Q: What is the target?

A: It is bL9, a protein of the large ribosomal subunit, from Candidatus Moranbacteria. The sequence may cover just one domain.

Q: We start from an antibody Fv, numbered sequentially along each chain.

Target: MKVILLEDVAKLGKAGEVKEVRNGYGFNFLLPAGLAEFATPAGIKQSERVIAKRQKELETVATDAKTKAVALAGKTVTVKMKAENGKLFGSVGREEIAAAMSAMGIEADAESITIDKPFKELGTFPVEAKLGHGVKAAFQVTIEAA

Starting design: VH: EVQLQESGPSLVKPSQTLSLTCSVTGDYISRGNVSWIRKFPGNKLEYMGYIYLFGSLGYHPSLKSRISITRDTSKNQHYLQLSSVTTEDTATYYCANKTFEYWGEGTLVTVSA VL: DIVLTQSPATLSVTPGDSVSLSCRASQSVGSLLHWYQQKSHESPRLLIKYASTRLSGIPSRFSGSGSGTDFTLSINSVETEDFGMYFCQQIGIFPSTFGGGTKLEIK

A model of the two together, with the target as the first chain:
């Protein structure tokens, strides 16, 4: 029987692809599990449009991620915090870094910022942002006394 | 990753039509495939129906005369309509993806005069 | 419709106990059965798909077994975070149906 996949199925194919499968596998697993639909002529035509649109959307998102990476790469983001003897009264985490980036006009999502633990000292530290689609940007955070 | 969120009125009068929206984010393919489930007072779950990306549409037989599931792919939204509601339709309504790995937060709809 | 009968309705245990929750289908559903946890004011959380496949991020103390009409969710060494409602769902025969649930509560 022919089916159109609704998701990526290991060892079978990608979402949107038309596949020939054994009747038992289709009727007893793929269809009931919601992993596939019957491949009607109308469904096949729609699947071609869906694949094309998915490809275009992936290309746009990948391009946007690369653009953000270029804009962020090598930048220094300054965070000012109250400190004494080189130690912060609080800590600098992802939210504080994202806020400082936004204040500098750099679009930032705290969830995309990778740090092991909040910073508790003055200084300049390397930080990485995960922008999606395997795109990452390395930048620096300088924490200064307020 | 897929995120779903239900929206709509929290109060509906008997005999009116309940209308809910599910907003879906994530992968383009995943955004096209939604199921609707409701949870009654007393923890009873009922699968209401689905719409899948390539045209498959299914309704629970007990709801078939009153239910409509539609979508607008340009807005990444799915719509549930349930006509001629009674107090027995009071429930928390969920949308979920087709593998049930991702669920919305749910929205409580009370049917009361 | 396929009726799923969950037993017991309530299971009172002390943290550290091991438990088994039963789900029995009125007809064979093969392996097309899911297990959920639902805590108060939360959405259902899928624990086990296809009778025995644990989802990523679910603790290894949860396991599922069975096929056909008889299914079991096992929790080895219950933790305080595990208390709540547990549901089974069959997806093999349309319409999909849910069990009545088992409440896991502290003794």
């Amino acid at each position: 029987m022919k089916v159109i996949l609704l998701e990526d199925v290991a060892k079978l194919g990608k979402a949107g692809e038309v596949k020939e499968v054994r009747n038992g596998y289709g009727f007893n697993f793929l269809l009931p599990a919601g992993l596939a639909e019957f491949a009607t002529p109308a469904g096949i035509k729609q699947s071609e449009r869906v694949i094309a649109k998915r490809q275009k959307e992936l290309e746009t998102v990948a391009t946007d991620a690369k653009t953000k990476a270029v804009a962020l790469a090598g930048k220094t983001v300054t965070v000012k915090m109250k400190a004494e003897n080189g130690k912060l009264f609080g800590s600098v985490g992802r939210e504080e870094i994202a806020a400082a980036m936004s204040a500098m006009g750099i679009e930032a999502d705290a969830e995309s910022i990778t740090i092991d633990k909040p910073f508790k000292e003055l200084g300049t530290f390397p930080v990485e942002a995960k922008l999606g689609h395997g795109v990452k940007a390395a930048f620096q955070v300088t924490i200064e006394a307020a | 990753e897929v995120q779903l969120q239900e929206s709509g009125p929290s109060l509906v009068k008997p005999s009116q039509t309940l209308s809910l929206t599910c907003s879906v984010t994530g992968d383009y393919i995943s955004r096209g495939n939604v199921s609707w489930i409701r949870k009654f007072p007393g923890n009873k779950l009922e699968y209401m129906g689905y719409i899948y990306l390539f045209g498959s549409l299914g309704y629970h037989p007990s709801l078939k005369s009153r239910i409509s599931i539609t979508r607008d792919t340009s807005k990444n939204q799915h719509y549930l309509q349930l006509s001629s509601v009674t107090t027995e339709d009071t429930a928390t309504y969920y949308c979920a993806n087709k593998t049930f790995e991702y669920w919305g937060e749910g929205t409580l709809v009370t049917v009361s005069a | 419709d396929i009726v799923l009968t969950q037993s017991p309705a309530t299971l009172s245990v002390t943290p550290g106990d091991s438990v088994s929750l039963s789900c029995r289908a009125s007809q064979s559903v093969g392996s097309l059965l899911h297990w959920y946890q639902q805590k108060s004011h939360e959405s259902p959380r899928l624990l086990i798909k296809y009778a025995s496949t644990r989802l990523s991020g679910i603790p290894s103390r949860f396991s599922g077994s069975g096929s056909g009409t008889d299914f079991t969710l096992s929790i080895n060494s219950v933790e305080t975070e595990d208390f709540g409602m547990y549901f089974c769902q069959q997806i093999g025969i349309f319409p999909s149906t849910f069990g009545g649930g088992t409440k896991l509560e502290i003794k």

Where is the site?

A: It spans the target's strand residues Ile4 and Glu37, loop residues Leu6, Glu7 and Gly34, and helical residues including Pro32, Ala33, Gln46 and Val50. All structures and binding effects here are computational predictions, with no experimental measurements behind them.

Q: What does heavy-chain K98L do?

A: It is predicted to bind better and becomes the best design so far. In CDR-H3, leucine gives up lysine's salt bridge to the target's Glu7 but still rests against Leu6 and Gly34, while heavy-chain Thr99 now meets Glu7. A nonpolar side chain beside Leu6 may make up for the lost charge pair.

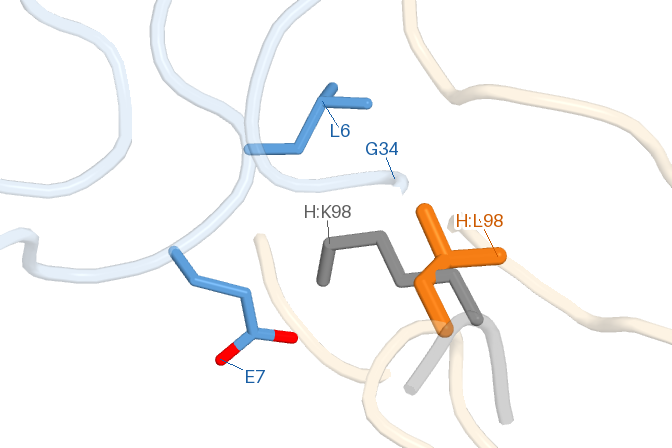
Heavy-chain K98L by target Leu6, Glu7 and Gly34, with the old side chain gray, the new orange and the target blue. These views use one predicted model apiece and draw its polar contacts as dashes; a bond that most other predictions lack is treated as absent in the text.

Q: And heavy-chain F54L/S56N with light-chain G92W?

A: The calculation strongly disfavors it and finds no reliable binding arrangement. In CDR-H2, Phe54 lies among the target's Ile4, Leu6, Gln46 and Val50, and Ser56 hydrogen-bonds to Glu37. Disturbing either could be costly, as could adding bulk at Gly92, near the target's Pro32.

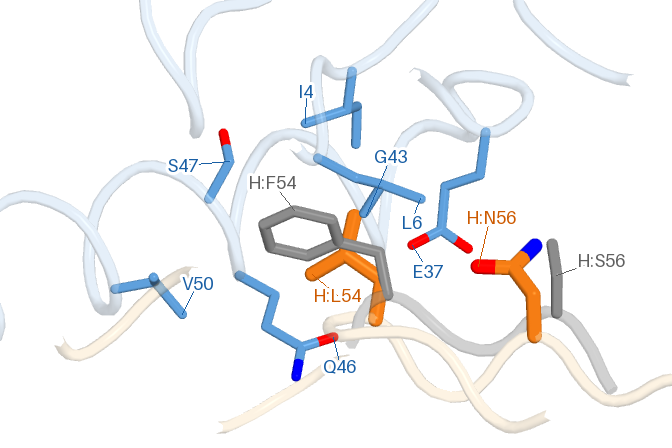
Heavy-chain F54L/S56N overlaid on the earlier pose, near target Ile4, Leu6 and Glu37.

Q: What about heavy-chain D27W/S56N/L98S?

A: It ranks far lower, with its placement uncertain. The substitutions remove Asp27's salt bridge to the target's Arg54, alter the side chain bonding to Glu37, and shrink the one against Leu6. Their effects cannot be separated.

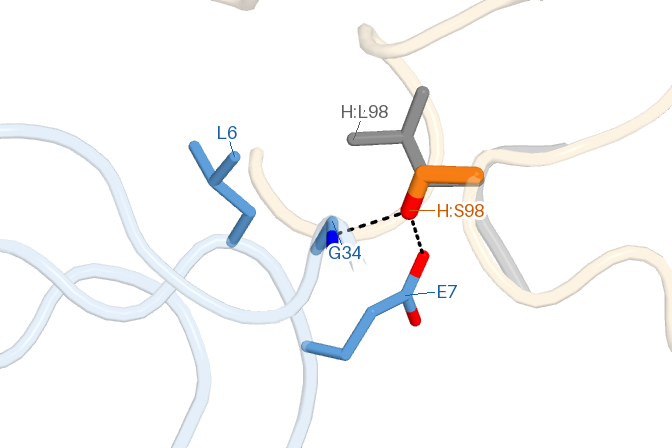
Heavy-chain L98S beside target Leu6, Glu7 and Gly34.

Q: How does heavy-chain Y28Q/L53F with light-chain G92M fare?

A: It underperforms badly in silico, and no dependable complex emerges. Tyr28 in CDR-H1 lies along the target helix from Val50 to Glu57, and Leu53 also touches Val50. Losing one ring or crowding in another might spoil that fit, though the light-chain change could also matter.

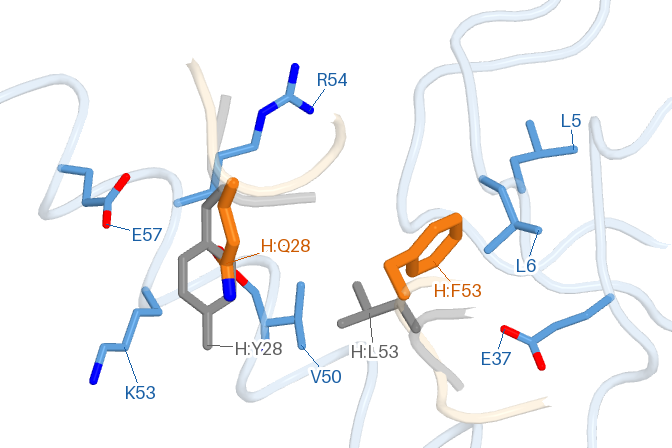
Heavy-chain Y28Q/L53F overlaid on the earlier pose, near target Val50, Lys53 and Arg54.

Q: And heavy-chain D27V/Y28R with light-chain Y50E?

A: Predicted binding is much worse, with no trustworthy pose. The heavy chain loses an acid and gains a positive charge near the target's Lys53 and Arg54, which may repel it. In CDR-L2, a charge replaces the ring that touches the target's nonpolar Phe29 and Ala33.

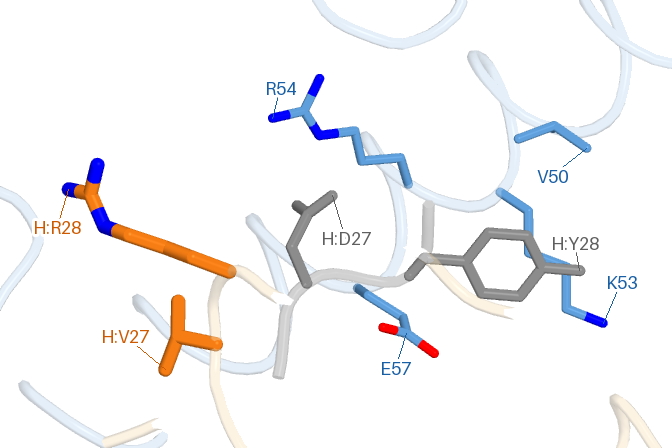
Heavy-chain D27V/Y28R overlaid on the earlier pose, near target Val50, Lys53, Arg54 and Glu57.

Q: What happens with heavy-chain D27K/F54A/T99Y?

A: This candidate ranks far lower and cannot be placed with confidence. Alanine would leave Phe54's niche largely empty, lysine puts a like charge near the target's Arg54, and tyrosine adds bulk near Glu7. Any of these could contribute.

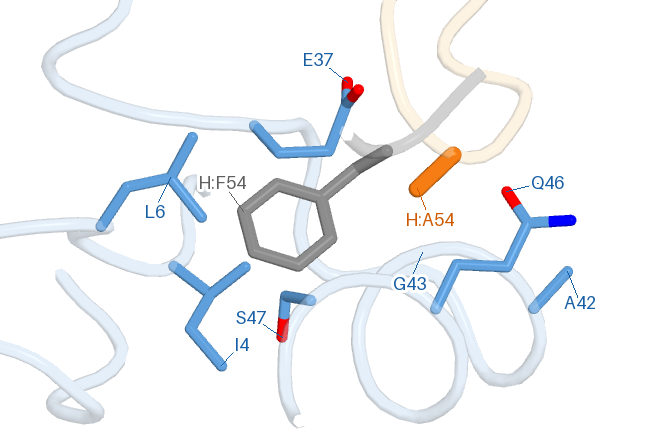
Heavy-chain F54A among target Ile4, Leu6, Glu37 and Gln46.

Q: How about heavy-chain D27G with light-chain Y50V?

A: The pair is expected to hurt greatly, and the pose is unresolved. Glycine cannot pair with the target's Arg54 as aspartate does, and valine probably covers Phe29 and Ala33 less well than tyrosine.

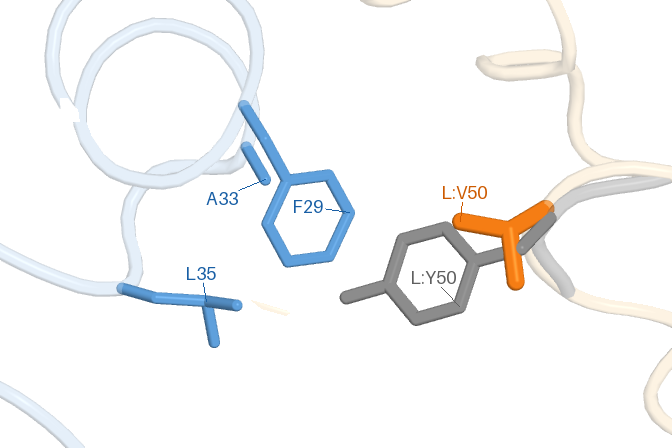
Light-chain Y50V overlaid on the earlier pose, near target Phe29, Ala33 and Leu35.

Q: And heavy-chain R31Y/S56Y?

A: It is heavily disfavored by the calculation, with no settled complex. Arg31's salt bridge to the target's Glu57 cannot survive, and a large ring may not fit where the small Ser56 bonds to Glu37.

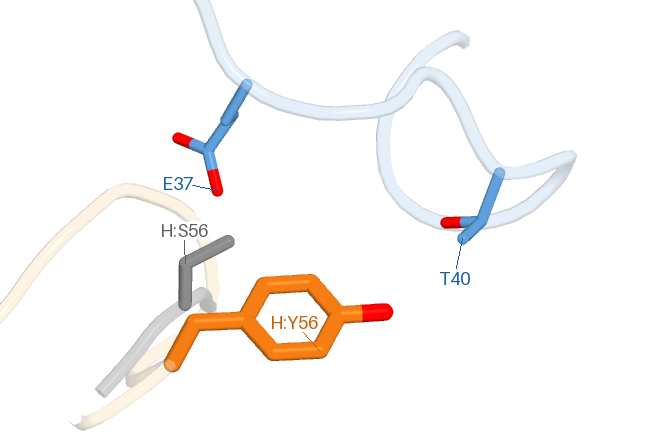
Heavy-chain S56Y overlaid on the earlier pose, near target Glu37 and Thr40.

Q: What does heavy-chain L53R do alone?

A: It ranks far lower, leaving no credible pose. A long, charged side chain replaces a leucine against the target's Val50, which may be an awkward match in this design.

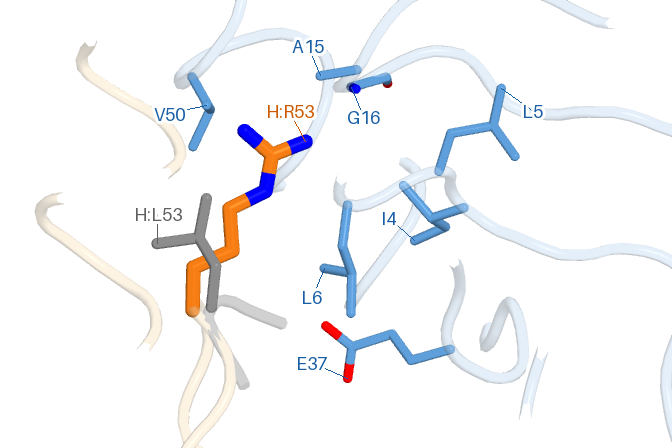
Heavy-chain L53R overlaid on the earlier pose, near target Leu6, Glu37 and Val50.

Q: And heavy-chain L53R/L98H/E101D?

A: This combination outperforms the K98L design in silico and becomes the best design so far. His98 keeps the contacts with the target's Leu6 and Gly34 and adds a hydrogen bond to Glu7, plausibly suiting both the nonpolar and acidic neighbors. Arg53 only grazes the target, Asp101 makes no lasting contact, and Asp27's salt bridge to Arg54 disappears. The contacts do not explain why arginine is now tolerated, and no single substitution can take the credit.

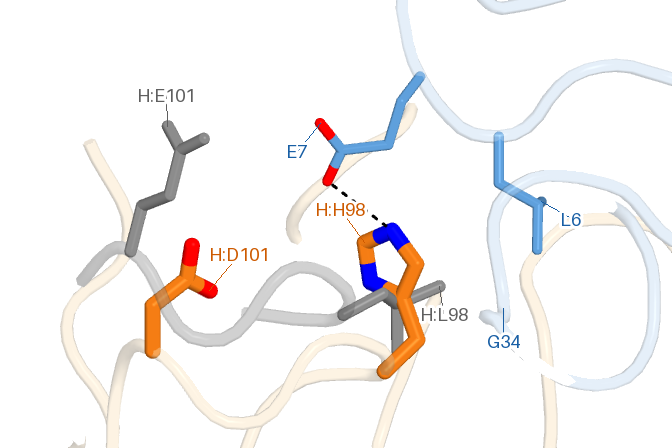
Heavy-chain L98H/E101D, with target Leu6, Glu7 and Gly34.

Q: What about heavy-chain F54N?

A: It is predicted to bind far worse, with no convincing placement. Phe54 reaches the target's Ile4, Leu6, Gly16, Glu37, Gln46, Ser47 and Val50. As the only change, the smaller, polar asparagine suggests that this niche needs hydrophobic bulk.

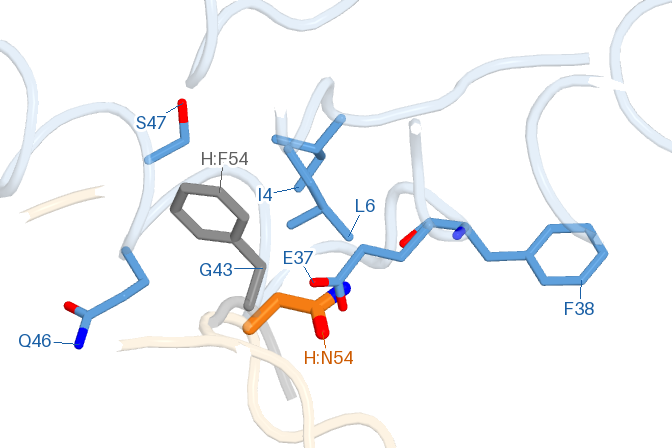
Heavy-chain F54N overlaid on the earlier pose, near target Ile4, Leu6, Glu37 and Gln46.

Q: How does heavy-chain Y28F with light-chain L32I fare?

A: It ranks lower. Phe28 still touches the target's Val50, and Ile32 in CDR-L1 still meets Phe29 and Pro32. The missing hydroxyl or altered branching could matter, but the contacts do not explain the drop.

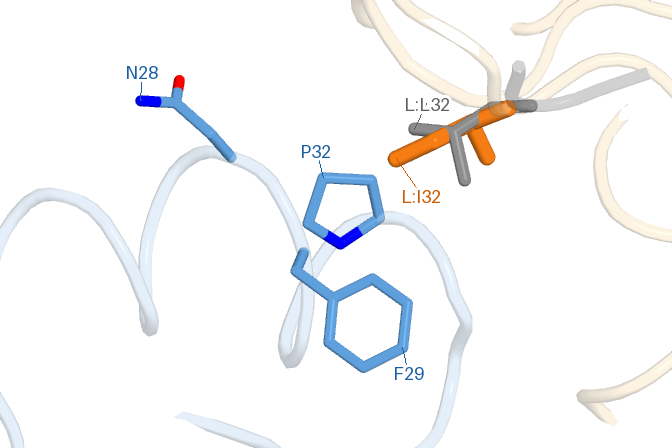
Light-chain L32I beside target Asn28, Phe29 and Pro32.

Q: And heavy-chain Y52H with light-chain I91L?

A: It underperforms by a wide margin in silico, and its pose is in doubt. Tyr52 lies against the target's Leu6 and Glu37, which the smaller, more polar histidine may cover poorly. Ile91 only brushes Pro32 and Ala33, but its replacement may share the blame.

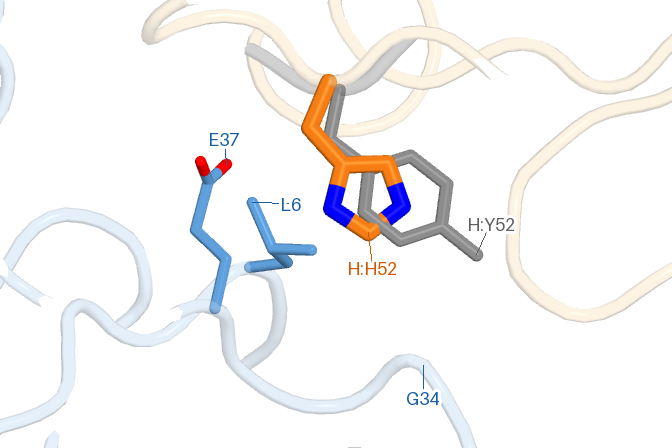
Heavy-chain Y52H overlaid on the earlier pose, near target Leu6, Gly34 and Glu37.

Q: What does heavy-chain T99L with light-chain G30N do?

A: The calculation favors it, making it the best design so far. Leu99 settles against the target's Glu7 and Gly34, which threonine only skims, while Asn30 has no persistent contact. Light-chain Tyr50 gains a hydrogen bond to the target's Ala33 backbone, Leu32 reaches Ala33, and heavy-chain Asn33 meets Leu6. His98 lies less closely against Glu7 but keeps its hydrogen bond. A fuller fit may explain the gain, though neither substitution is isolated.

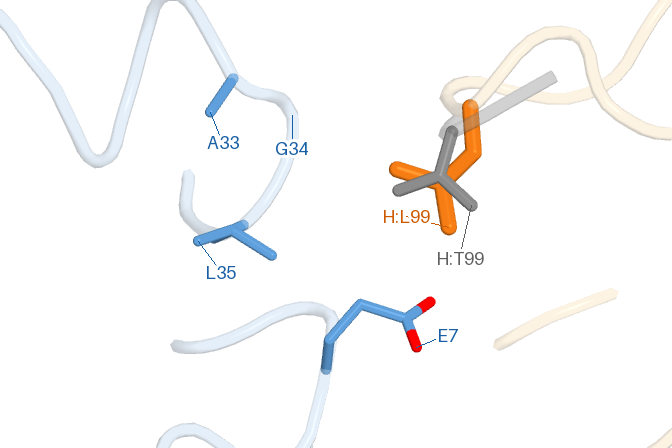
Heavy-chain T99L beside target Glu7, Ala33 and Gly34.

Q: And light-chain I91Y?

A: It is expected to hurt, so isoleucine stays. In CDR-L3, tyrosine keeps the contact with the target's Ala33 and adds Pro32. The ring may fit less comfortably, but the contacts alone do not account for the result.

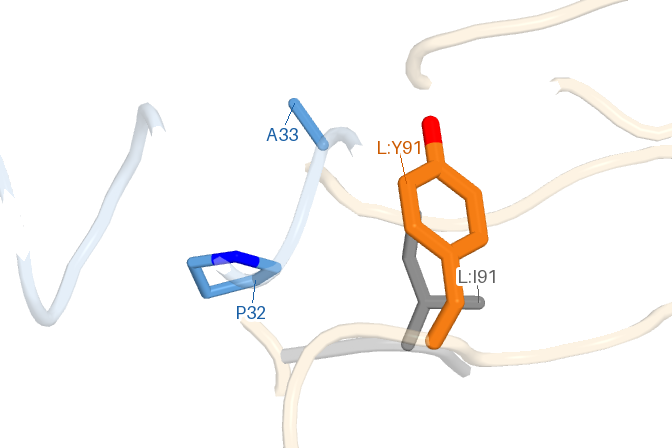
Light-chain I91Y beside target Pro32 and Ala33.

Q: Which design is best overall?

A: The one carrying heavy-chain L53R/K98H/T99L/E101D and light-chain G30N. It is predicted to bind far better than the start, with a confidently modelled interface.

Final design: VH: EVQLQESGPSLVKPSQTLSLTCSVTGDYISRGNVSWIRKFPGNKLEYMGYIYRFGSLGYHPSLKSRISITRDTSKNQHYLQLSSVTTEDTATYYCANHLFDYWGEGTLVTVSA VL: DIVLTQSPATLSVTPGDSVSLSCRASQSVNSLLHWYQQKSHESPRLLIKYASTRLSGIPSRFSGSGSGTDFTLSINSVETEDFGMYFCQQIGIFPSTFGGGTKLEIK

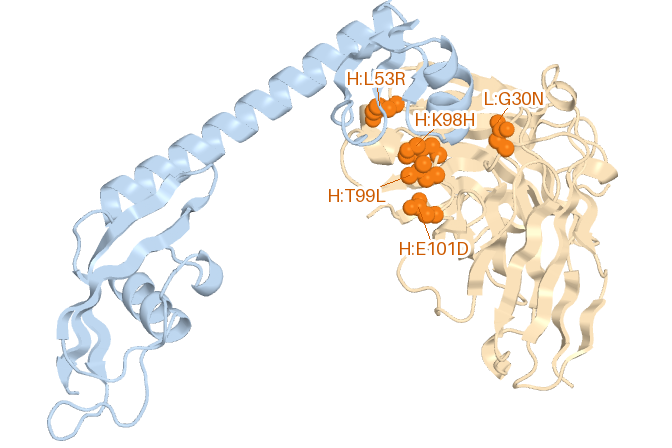
The final complex, with the target pale blue, the binder pale orange and side chains that differ from the start as orange spheres.

Q: What does this target want from a binder?

A: The predictions favor a large hydrophobic ring at heavy-chain 54, among the target's Ile4, Leu6 and Val50. Around it, the backbone of heavy-chain 53 to 56 and the small Ser56 side chain hydrogen-bond to the target's Glu37, while Tyr52 covers Leu6. Heavy-chain Tyr28 and Ile29 meet the target's Val50, with Tyr28 also bonding to Gln46.

In CDR-H3, the favored combination has histidine at 98, touching the target's Leu6 and bonding to Glu7, and leucine at 99 against Glu7 and Gly34. Light-chain Leu32, Tyr50 and Ile91 supply mostly nonpolar cover around the target's Ala33. The salt bridges to Glu7 and Arg54 appear dispensable.

The calculations argue against a small polar residue at heavy-chain 54, tyrosine at light-chain 91, and arginine at heavy-chain 53 without its accompanying substitutions. Replacing heavy-chain Tyr28, Tyr52 or Ser56, or light-chain Tyr50, also looks risky, though that evidence comes only from candidates with several changes.